# Fitting an antibody Fv to a loop and its flanking helices on TBC1D23

The surface in question, on chicken TBC1 domain family member 23 (TBC1D23), is an exposed loop and the helices beside it. The loop mixes glycines with polar and charged residues, while the helices add aromatic side chains and a lysine.

Target sequence: QLPADLRAKVWKIALNVVGKGDSLASWDGCLDLPEQSIIHKDCQELIDRLSVPEDEKSVLLLDIESVITFYCKSRNVKYSSCLGWIHLLRPLVHLRLPRSDLYNCFYAIMNKYIPRDCFLKGRPFHLFRLLLQYHEPELCSFLDTKKMTPDSYALNWLGSLFSYYCSTEVTQAIWDGYLQQA

Starting Fv: VH: EVQLVQSGAEVKKPGESLKISCKGSGYSFNTYWIAWVRQMPGKGLEWMGMIYPEFEDTRYSPSFQGQVTISADKSITTAYLQWSSLKASDTAMYYCARLDFGEYGYFDYWGQGTLVTVSS VL: DIVMTQTPLSSPVTLGQPASISCRSSQSLVHWEGNTYLSWLQQRPGQPPRLLIYKISNRFSGVPDRFSGSGAGTDFTLKISRVEAEDVGVYYCMQATHFPLTFGGGTKVEIK

Here is the predicted structure of the unmutated complex.
């Protein structure tokens, strides 16, 4: 169990970003992507669910939107709400990281753990459900009672590194163990 | 001990391609930036760009964007600088250097340099 | 781009006497996190550069205490308290606060 104040440091080490520095320093600061209004809306929805003072929300919103915008520009990737990036950012935002660390951690997660292409063509979702049922039958039964298909929850989980259906506290606990597996 | 060992001197003609190397040892190669620095004959130092090998995250000086390619091979702890078509003005000494960008913002170890001569 | 202006361009010095090298940046080098990423490098004839000073005033491991750095914001100074024959070479300031990373034009230190 990681203490909350230590978790940020441990995750930066586990993600191999301690030496990366301020990656956003090369960015022109412009929030001018064609899809910028979608990015803004998704970021605003995330911030609205946080229990933080209103003046902190404005700064945090700018940080999160900047991270997504710069990532899209630097990687030449078009943002879409269905990619699940907001769910990846949620556990990181709760660490109260500086913007540079937030970006570096997000970039590392996207690079190391998030599949780049669509999983809907493949059979890994069905194998995933079979393995889940073998190892976690109570969770599998719960998902079935909610009428969630394997391709729906596996895509959301894998695309969000298990954040999509979990509270921040649960997600952080999962990430504490998962990110340290090298 | 930390070492950066560069490939040997090159003599080339305009229009030819070239890829020079910088092999790092004695440290965790993937988690430090490796930068390339040009020094034209009799001139000062120019930062060309850098790569963070863990993620292949690459940054270029605007002056060199599109003119060179920086890459790395993590399996052999080697960074590369590559031209698709050399010009006579590319004649220079090229250094690689390790950048500790997270805490110190400094170039603490340098390669020995690779002299590239481009002449007709 | 941040322009780093060094003066003098050449500093002929009598052995054992001090030398002082100035570096000025076109913008503040104070990073938004509070650090100032200003370094000094030495390049002896025929050799690669080597780090002397980082974050304005900190000597890198193995650098003699006759080298010292000072300054703030946009104005920085490297001092050599007693120049020795081995100090001949070109000295560069470098900033890593802003992209692109930029170097000063260099100051040649030579013995009279």
């Amino acid at each position: 169990q990681l203490p909350a104040d230590l978790r940020a440091k441990v995750w930066k080490i586990a993600l191999n970003v301690v030496g990366k520095g301020d990656s956003l320093a090369s960015w022109d600061g412009c929030l001018d992507l064609p899809e910028q209004s979608i990015i803004h809306k998704d970021c605003q929805e995330l911030i609205d669910r946080l229990s933080v003072p209103e003046d902190e929300k404005s700064v945090l919103l700018l940080d999160i939107e900047s991270v997504i915008t710069f990532y899209c520009k630097s990687r030449n990737v078009k943002y879409s709400s269905c990619l699940g990036w907001i769910h990846l950012l949620r556990p990181l935002v709760h660490l109260r990281l500086p913007r540079s660390d937030l970006y570096n951690c997000f970039y590392a997660i996207m690079n190391k753990y998030i599949p780049r292409d669509c999983f809907l063509k493949g059979r890994p979702f069905h194998l995933f459900r079979l393995l889940l049922q073998y190892h976690e039958p109570e969770l599998c039964s719960f998902l079935d009672t909610k009428k969630m298909t394997p391709d729906s929850y596996a895509l959301n989980w894998l695309g969000s590194l298990f954040s999509y259906y979990c509270s921040t506290e649960v997600t952080q606990a999962i990430w504490d163990g998962y990110l340290q597996q090298a | 001990e930390v070492q950066l060992v560069q490939s040997g001197a090159e003599v080339k003609k305009p229009g030819e391609s070239l890829k020079i190397s910088c092999k790092g040892s004695g440290y965790s190669f993937n988690t430090y930036w490796i930068a390339w620095v040009r020094q034209m004959p009799g001139k000062g130092l120019e930062w060309m760009g850098m790569i963070y090998p863990e993620f292949e995250d690459t940054r270029y000086s605007p002056s060199f964007q599109g003119q060179v390619t920086i890459s790395a091979d993590k399996s052999i702890t080697t960074a590369y600088l590559q031209w698709s078509s050399l010009k006579a003005s590319d004649t220079a000494m090229y250094y690689c250097a390790r950048l500790d960008f997270g805490e110190y913002g400094y170039f603490d170890y340098w390669g020995q340099g690779t002299l590239v001569t481009v002449s007709s | 781009d941040i322009v780093m202006t060094q003066t003098p361009l050449s500093s002929p010095v009598t052995l054992g006497q001090p030398a002082s090298i100035s570096c000025r940046s076109s913008q503040s080098l104070v990073h938004w996190e509070g650090n100032t990423y200003l370094s000094w490098l030495q390049q002896r004839p025929g050799q690669p550069p080597r780090l002397l000073i980082y974050k304005i005033s900190n000597r890198f491991s193995g650098v003699p205490d006759r080298f010292s750095g000072s300054g703030a914001g946009t104005d920085f100074t490297l001092k050599i308290s007693r120049v020795e024959a081995e100090d001949v070479g070109v000295y560069y300031c470098m900033q890593a606060t802003h992209f692109p990373l930029t170097f000063g034009g260099g100051t040649k230190v030579e013995i009279k």

Every structure and outcome here is computed rather than measured, so experiments might tell a different story. Binder residues are marked VH or VL, and numbering runs sequentially along each chain. Each candidate is made from, and compared with, the parent sequence, meaning the best design so far.

## 1. VH p.Phe55Thr

With p.Phe55Thr in CDR-H2, the Fv is predicted to bind worse. A large aromatic ring gives way to a small polar side chain, which could cost buried surface. Neither Fv is placed reliably on the target, however, so contacts cannot settle the cause. Phenylalanine stays.

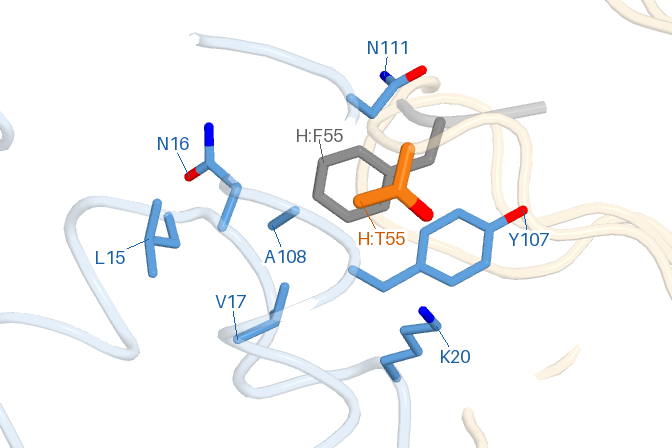
VH p.Phe55Thr, with the old side chain in gray, the new one in orange, and target residues including Val17, Lys20, Tyr107 and Asn111 in blue. These views use one predicted model apiece and draw its polar contacts as dashes; the discussion ignores those that don't recur across predictions.

## 2. VH p.Asn30Lys

The CDR-H1 edit p.Asn30Lys gives a candidate that is predicted to bind worse, and it is dropped. It swaps a short neutral amide for a long, positively charged side chain, but the binding geometry is too uncertain to show why that matters.

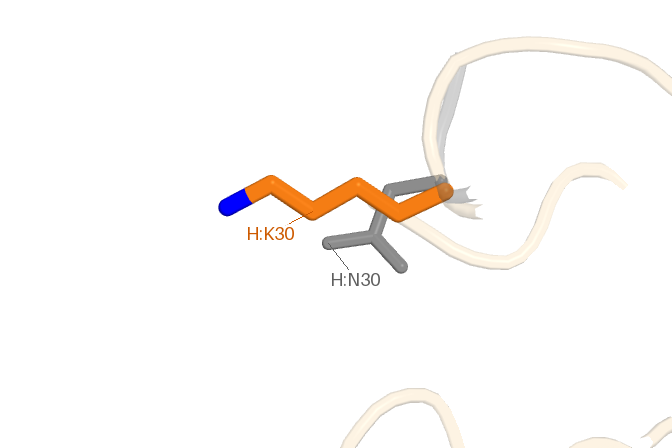
VH p.Asn30Lys, with the parent laid onto the new pose and no target residue near enough to draw.

## 3. VH p.Asn30Ser

The p.Asn30Ser candidate is predicted to bind worse. Serine keeps the position polar while making it smaller, and again there is no dependable pose to interpret. The starting Fv remains the parent sequence.

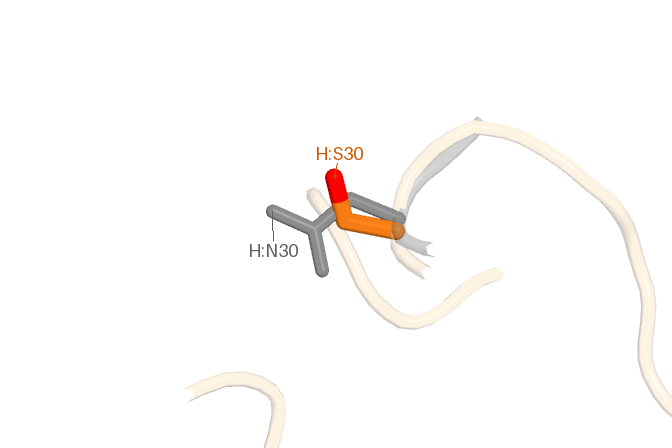
VH p.Asn30Ser, with the parent superposed on the new pose and no target residue in range.

## 4. VH p.Asn30Thr

Carrying p.Asn30Thr, the Fv is predicted to bind better and becomes the parent sequence. The complex is now defined well enough to read, yet VH Thr30 makes no consistent contact with the target. Since serine also has a hydroxyl, threonine's branched shape may be what helps, perhaps by steadying CDR-H1.

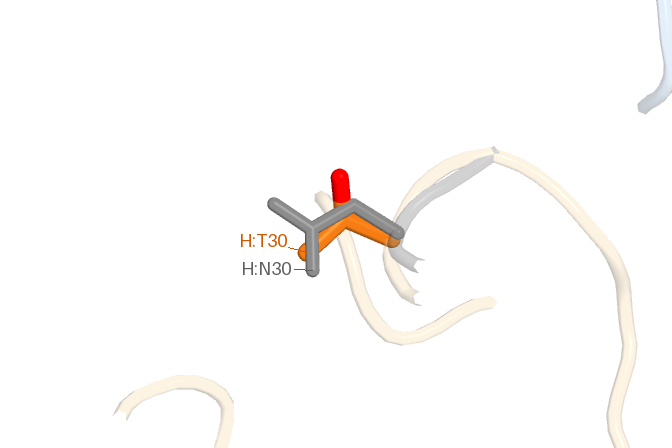
VH p.Asn30Thr, with no target residue close enough to show.

## 5. VH p.Asp57Ser

After p.Asp57Ser in CDR-H2, the Fv is predicted to bind far worse. In the parent sequence, VH Asp57 forms a salt bridge with target Lys20 and rests against target Tyr107. Serine has no charge to offer the lysine, which plausibly explains why this candidate finds no settled position. Aspartate is kept.

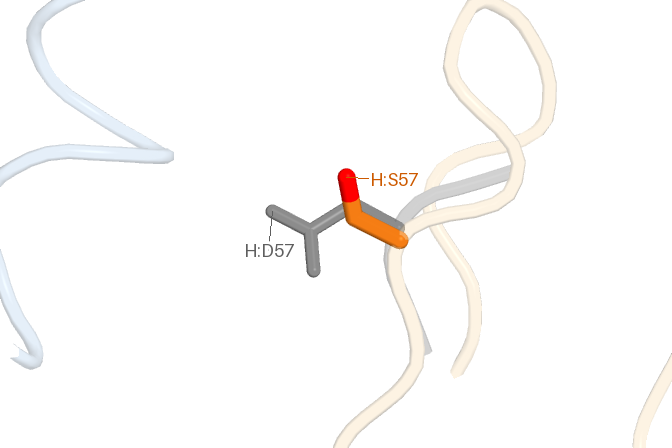
VH p.Asp57Ser, with the parent overlaid on the new pose and no target residue nearby.

## 6. VH p.Glu54Lys

The charge reversal p.Glu54Lys yields an Fv that is predicted to bind far worse. VH Glu54, in CDR-H2, lies against target Asn16, hydrogen-bonds to it and pairs with target Lys112. With lysine there, the pose becomes unreliable, probably because an attraction has turned into a repulsion. The edit is discarded.

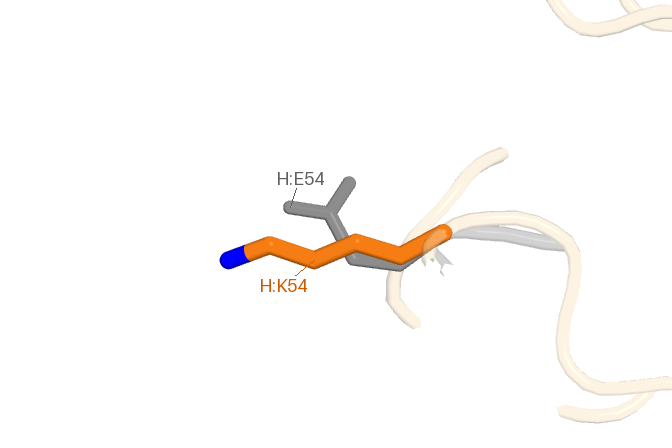
VH p.Glu54Lys, with the parent laid onto the new pose and no target residue within drawing distance.

## 7. VH p.Trp33Phe

This candidate, with p.Trp33Phe in CDR-H1, is predicted to bind far worse. VH Trp33 both presses against target Lys20 and hydrogen-bonds to its backbone. Phenylalanine is smaller and lacks the indole NH, and no clear binding mode survives. An aromatic ring alone seems insufficient, and tryptophan stays.

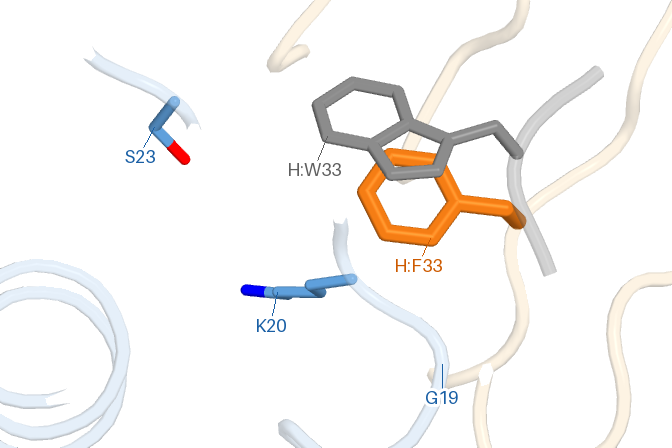
VH p.Trp33Phe beside target Gly19, Lys20 and Ser23.

## 8. VH p.Glu54Asp

Shortening the acid with p.Glu54Asp produces a candidate that is predicted to bind better. VH Asp54 keeps the hydrogen bond to target Asn16 and the salt bridge to target Lys112. Packing against Asn16 from VH position 54 and VH Thr31 falls away, while the backbone of VH Thr30 gains a hydrogen bond to it. The shorter side chain may let polar groups settle more favorably around that asparagine. The edit is carried forward.

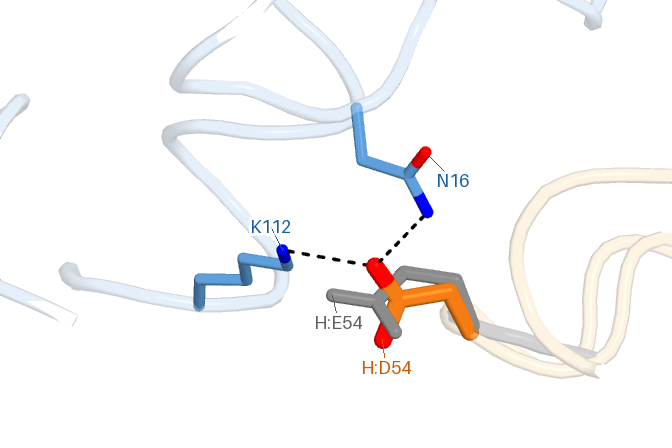
VH p.Glu54Asp with target Asn16 and Lys112.

## 9. VH p.Tyr52Asp

With p.Tyr52Asp in CDR-H2, the Fv is predicted to bind far worse. VH Tyr52 lies across target Gly19 and Lys20 and hydrogen-bonds to the backbone of target Asn16, whereas the aspartate variant has no well-defined placement. Extra negative charge near a lysine apparently cannot replace the ring's surface and reach. The parent sequence stands.

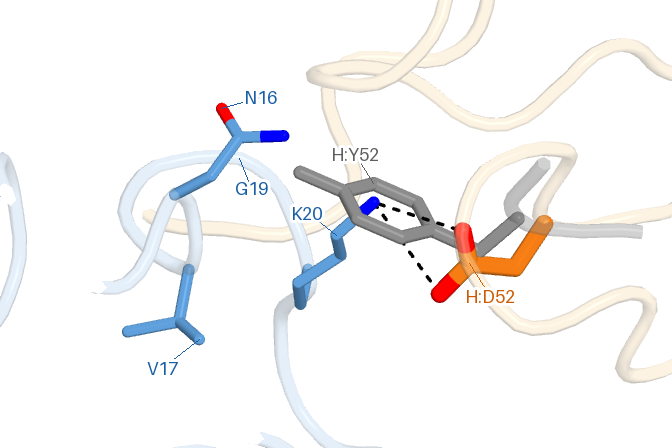
VH p.Tyr52Asp with target Asn16, Val17, Gly19 and Lys20.

## 10. VH p.Thr31Ile/p.Tyr52Trp

The candidate combining p.Thr31Ile/p.Tyr52Trp is predicted to bind far worse, and neither edit is kept. VH Thr31 only grazes target Asn16 and Gly19, while VH Tyr52 fits closely against the same stretch. Tryptophan removes the tyrosine hydroxyl and may crowd the loop, and isoleucine brings a nonpolar group to a polar spot. With the new pose uncertain, either or both could be responsible.

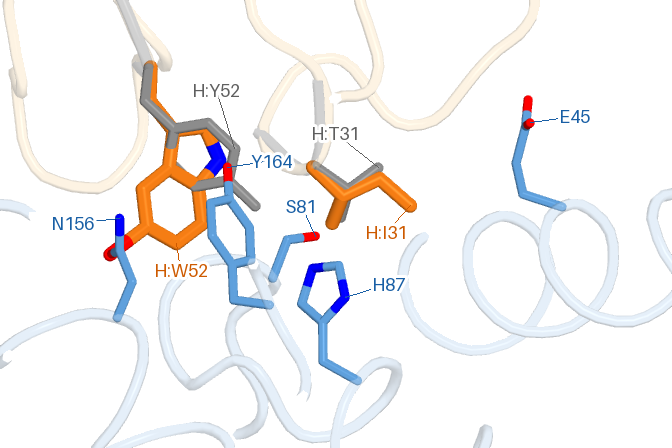
VH p.Thr31Ile/p.Tyr52Trp, with the parent laid onto the new pose and target Glu45, Ser81, His87, Asn156 and Tyr164 drawn.

## 11. VH p.Thr31Asn/p.Arg59Ile

An Fv bearing p.Thr31Asn/p.Arg59Ile is predicted to bind worse. VH Asn31 engages the loop more fully than threonine, hydrogen-bonding to target Asn16 and the backbones of Val17 and Gly19. In CDR-H2, however, VH Ile59 has no lasting contact, whereas arginine hydrogen-bonds to target Ser26 and the Ser23 backbone and leans on Ser23 and Phe70.

Elsewhere, hydrogen bonds appear from VH Asp57 to target Tyr107 and between the backbones of VH Phe101 and target Gly19. Those from VH Thr30 and Asp54 to target Asn16 disappear, and VL Phe99 leaves target Ala25. Losing the arginine may outweigh the gains, though the edits are not tested separately. Both are dropped.

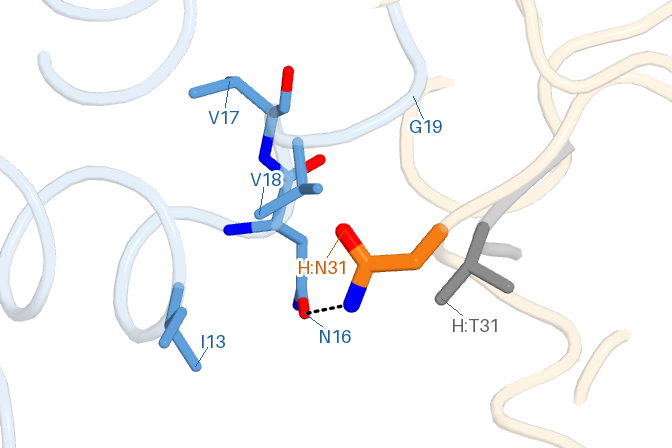
VH p.Thr31Asn with target Ile13, Asn16, Val17, Val18 and Gly19.

## 12. VH p.Thr31Ser/p.Phe101Tyr

Together, p.Thr31Ser/p.Phe101Tyr give an Fv that is predicted to bind better. VH Ser31 turns a glancing contact with target Asn16 into a hydrogen bond. In CDR-H3, VH Tyr101 still covers target Lys20 and Gly21 but gives up phenylalanine's contact with Asp22, and VH Arg59 slips off target Phe70. The new hydrogen bond is a plausible contributor, but neither edit can be credited alone. Both enter the parent sequence.

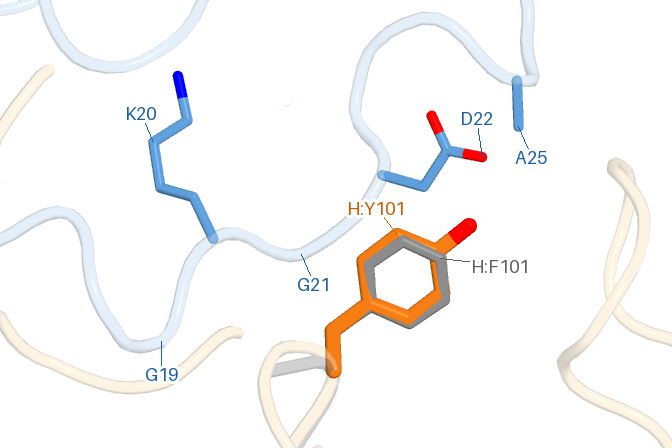
VH p.Phe101Tyr with target Gly19, Lys20, Gly21, Asp22 and Ala25.

## 13. VH p.Gly102Trp

The CDR-H3 candidate p.Gly102Trp is predicted to bind far worse. VH Gly102 makes a main-chain hydrogen bond with the backbone of target Gly19. Tryptophan may obstruct that close approach or disfavor a conformation open to glycine, and the Fv no longer docks convincingly. Glycine is retained.

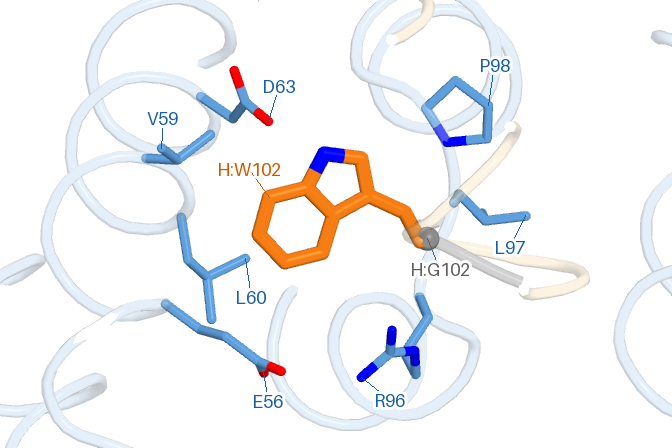
VH p.Gly102Trp, with the parent superposed on the new pose and target residues including Glu56, Leu60, Asp63 and Arg96 drawn.

## 14. VH p.Asp57Ser

Made from the current parent sequence, the p.Asp57Ser candidate is predicted to bind far worse and is set aside. VH Asp57 still pairs with target Lys20 and touches Tyr107, and serine again leaves the pose unresolved. The intervening edits do not appear to make that salt bridge dispensable.

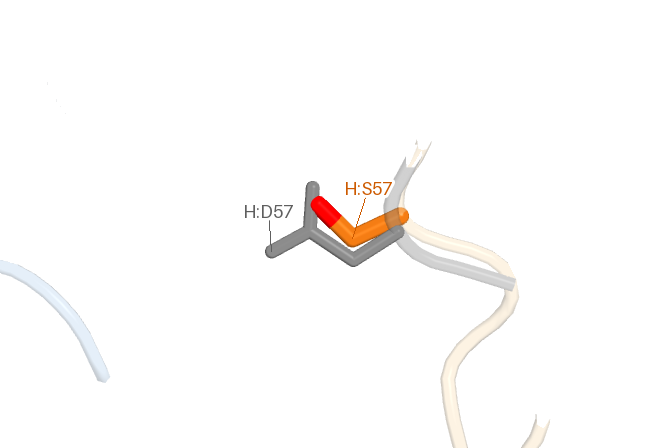
VH p.Asp57Ser, with the current parent laid onto the new pose and no target residue close enough to draw.

## The resulting design and what the target favors

Candidate 12 is the best overall, carrying VH p.Asn30Thr/p.Thr31Ser/p.Glu54Asp/p.Phe101Tyr with VL unchanged. It is predicted to bind far better than the starting Fv, with moderate confidence in the modelled interface.

Final Fv: VH: EVQLVQSGAEVKKPGESLKISCKGSGYSFTSYWIAWVRQMPGKGLEWMGMIYPDFEDTRYSPSFQGQVTISADKSITTAYLQWSSLKASDTAMYYCARLDYGEYGYFDYWGQGTLVTVSS VL: DIVMTQTPLSSPVTLGQPASISCRSSQSLVHWEGNTYLSWLQQRPGQPPRLLIYKISNRFSGVPDRFSGSGAGTDFTLKISRVEAEDVGVYYCMQATHFPLTFGGGTKVEIK

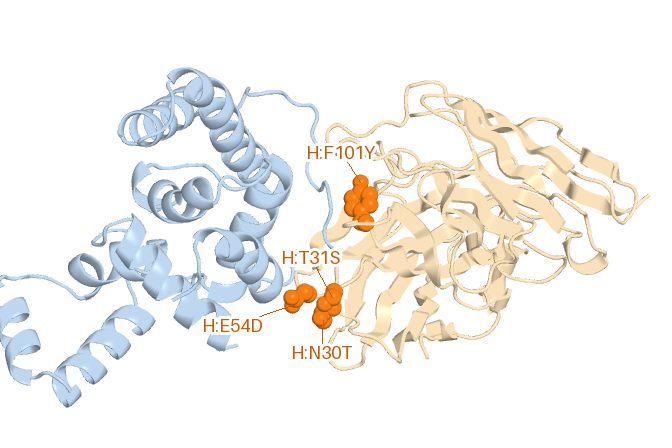
The final complex, with the target in pale blue, the binder in pale orange and side chains that differ from the start as orange spheres.

The predictions favor a binder that surrounds target Lys20 and grips the neighboring backbone. Aromatic rings at VH Trp33, Tyr52, Phe55 and Tyr101 enclose the lysine, with Phe55 also reaching the target helix from Tyr107 to Lys112. Aspartates at VH 57 and 54 meet target Lys20 and Lys112 respectively, and VH Gly102 lies close against target Gly19.

Around target Asn16, the favored combination is compact and polar: VH Thr30, Ser31 and Asp54. Farther along, VH Arg59 bonds to target Ser23 and Ser26. VL His31 and Trp32 hydrogen-bond to target Asp22, and VL Phe99 covers target Ala25 and Ser26, although no edit tests these VL positions.

The models argue against neutralizing or reversing the acids, shrinking the rings at VH 33, 52 or 55, or adding bulk at VH 102. Paired edits also suggest caution about enlarging VH Tyr52 or replacing VH Arg59. The predicted gains come from modest changes that preserve this core chemistry.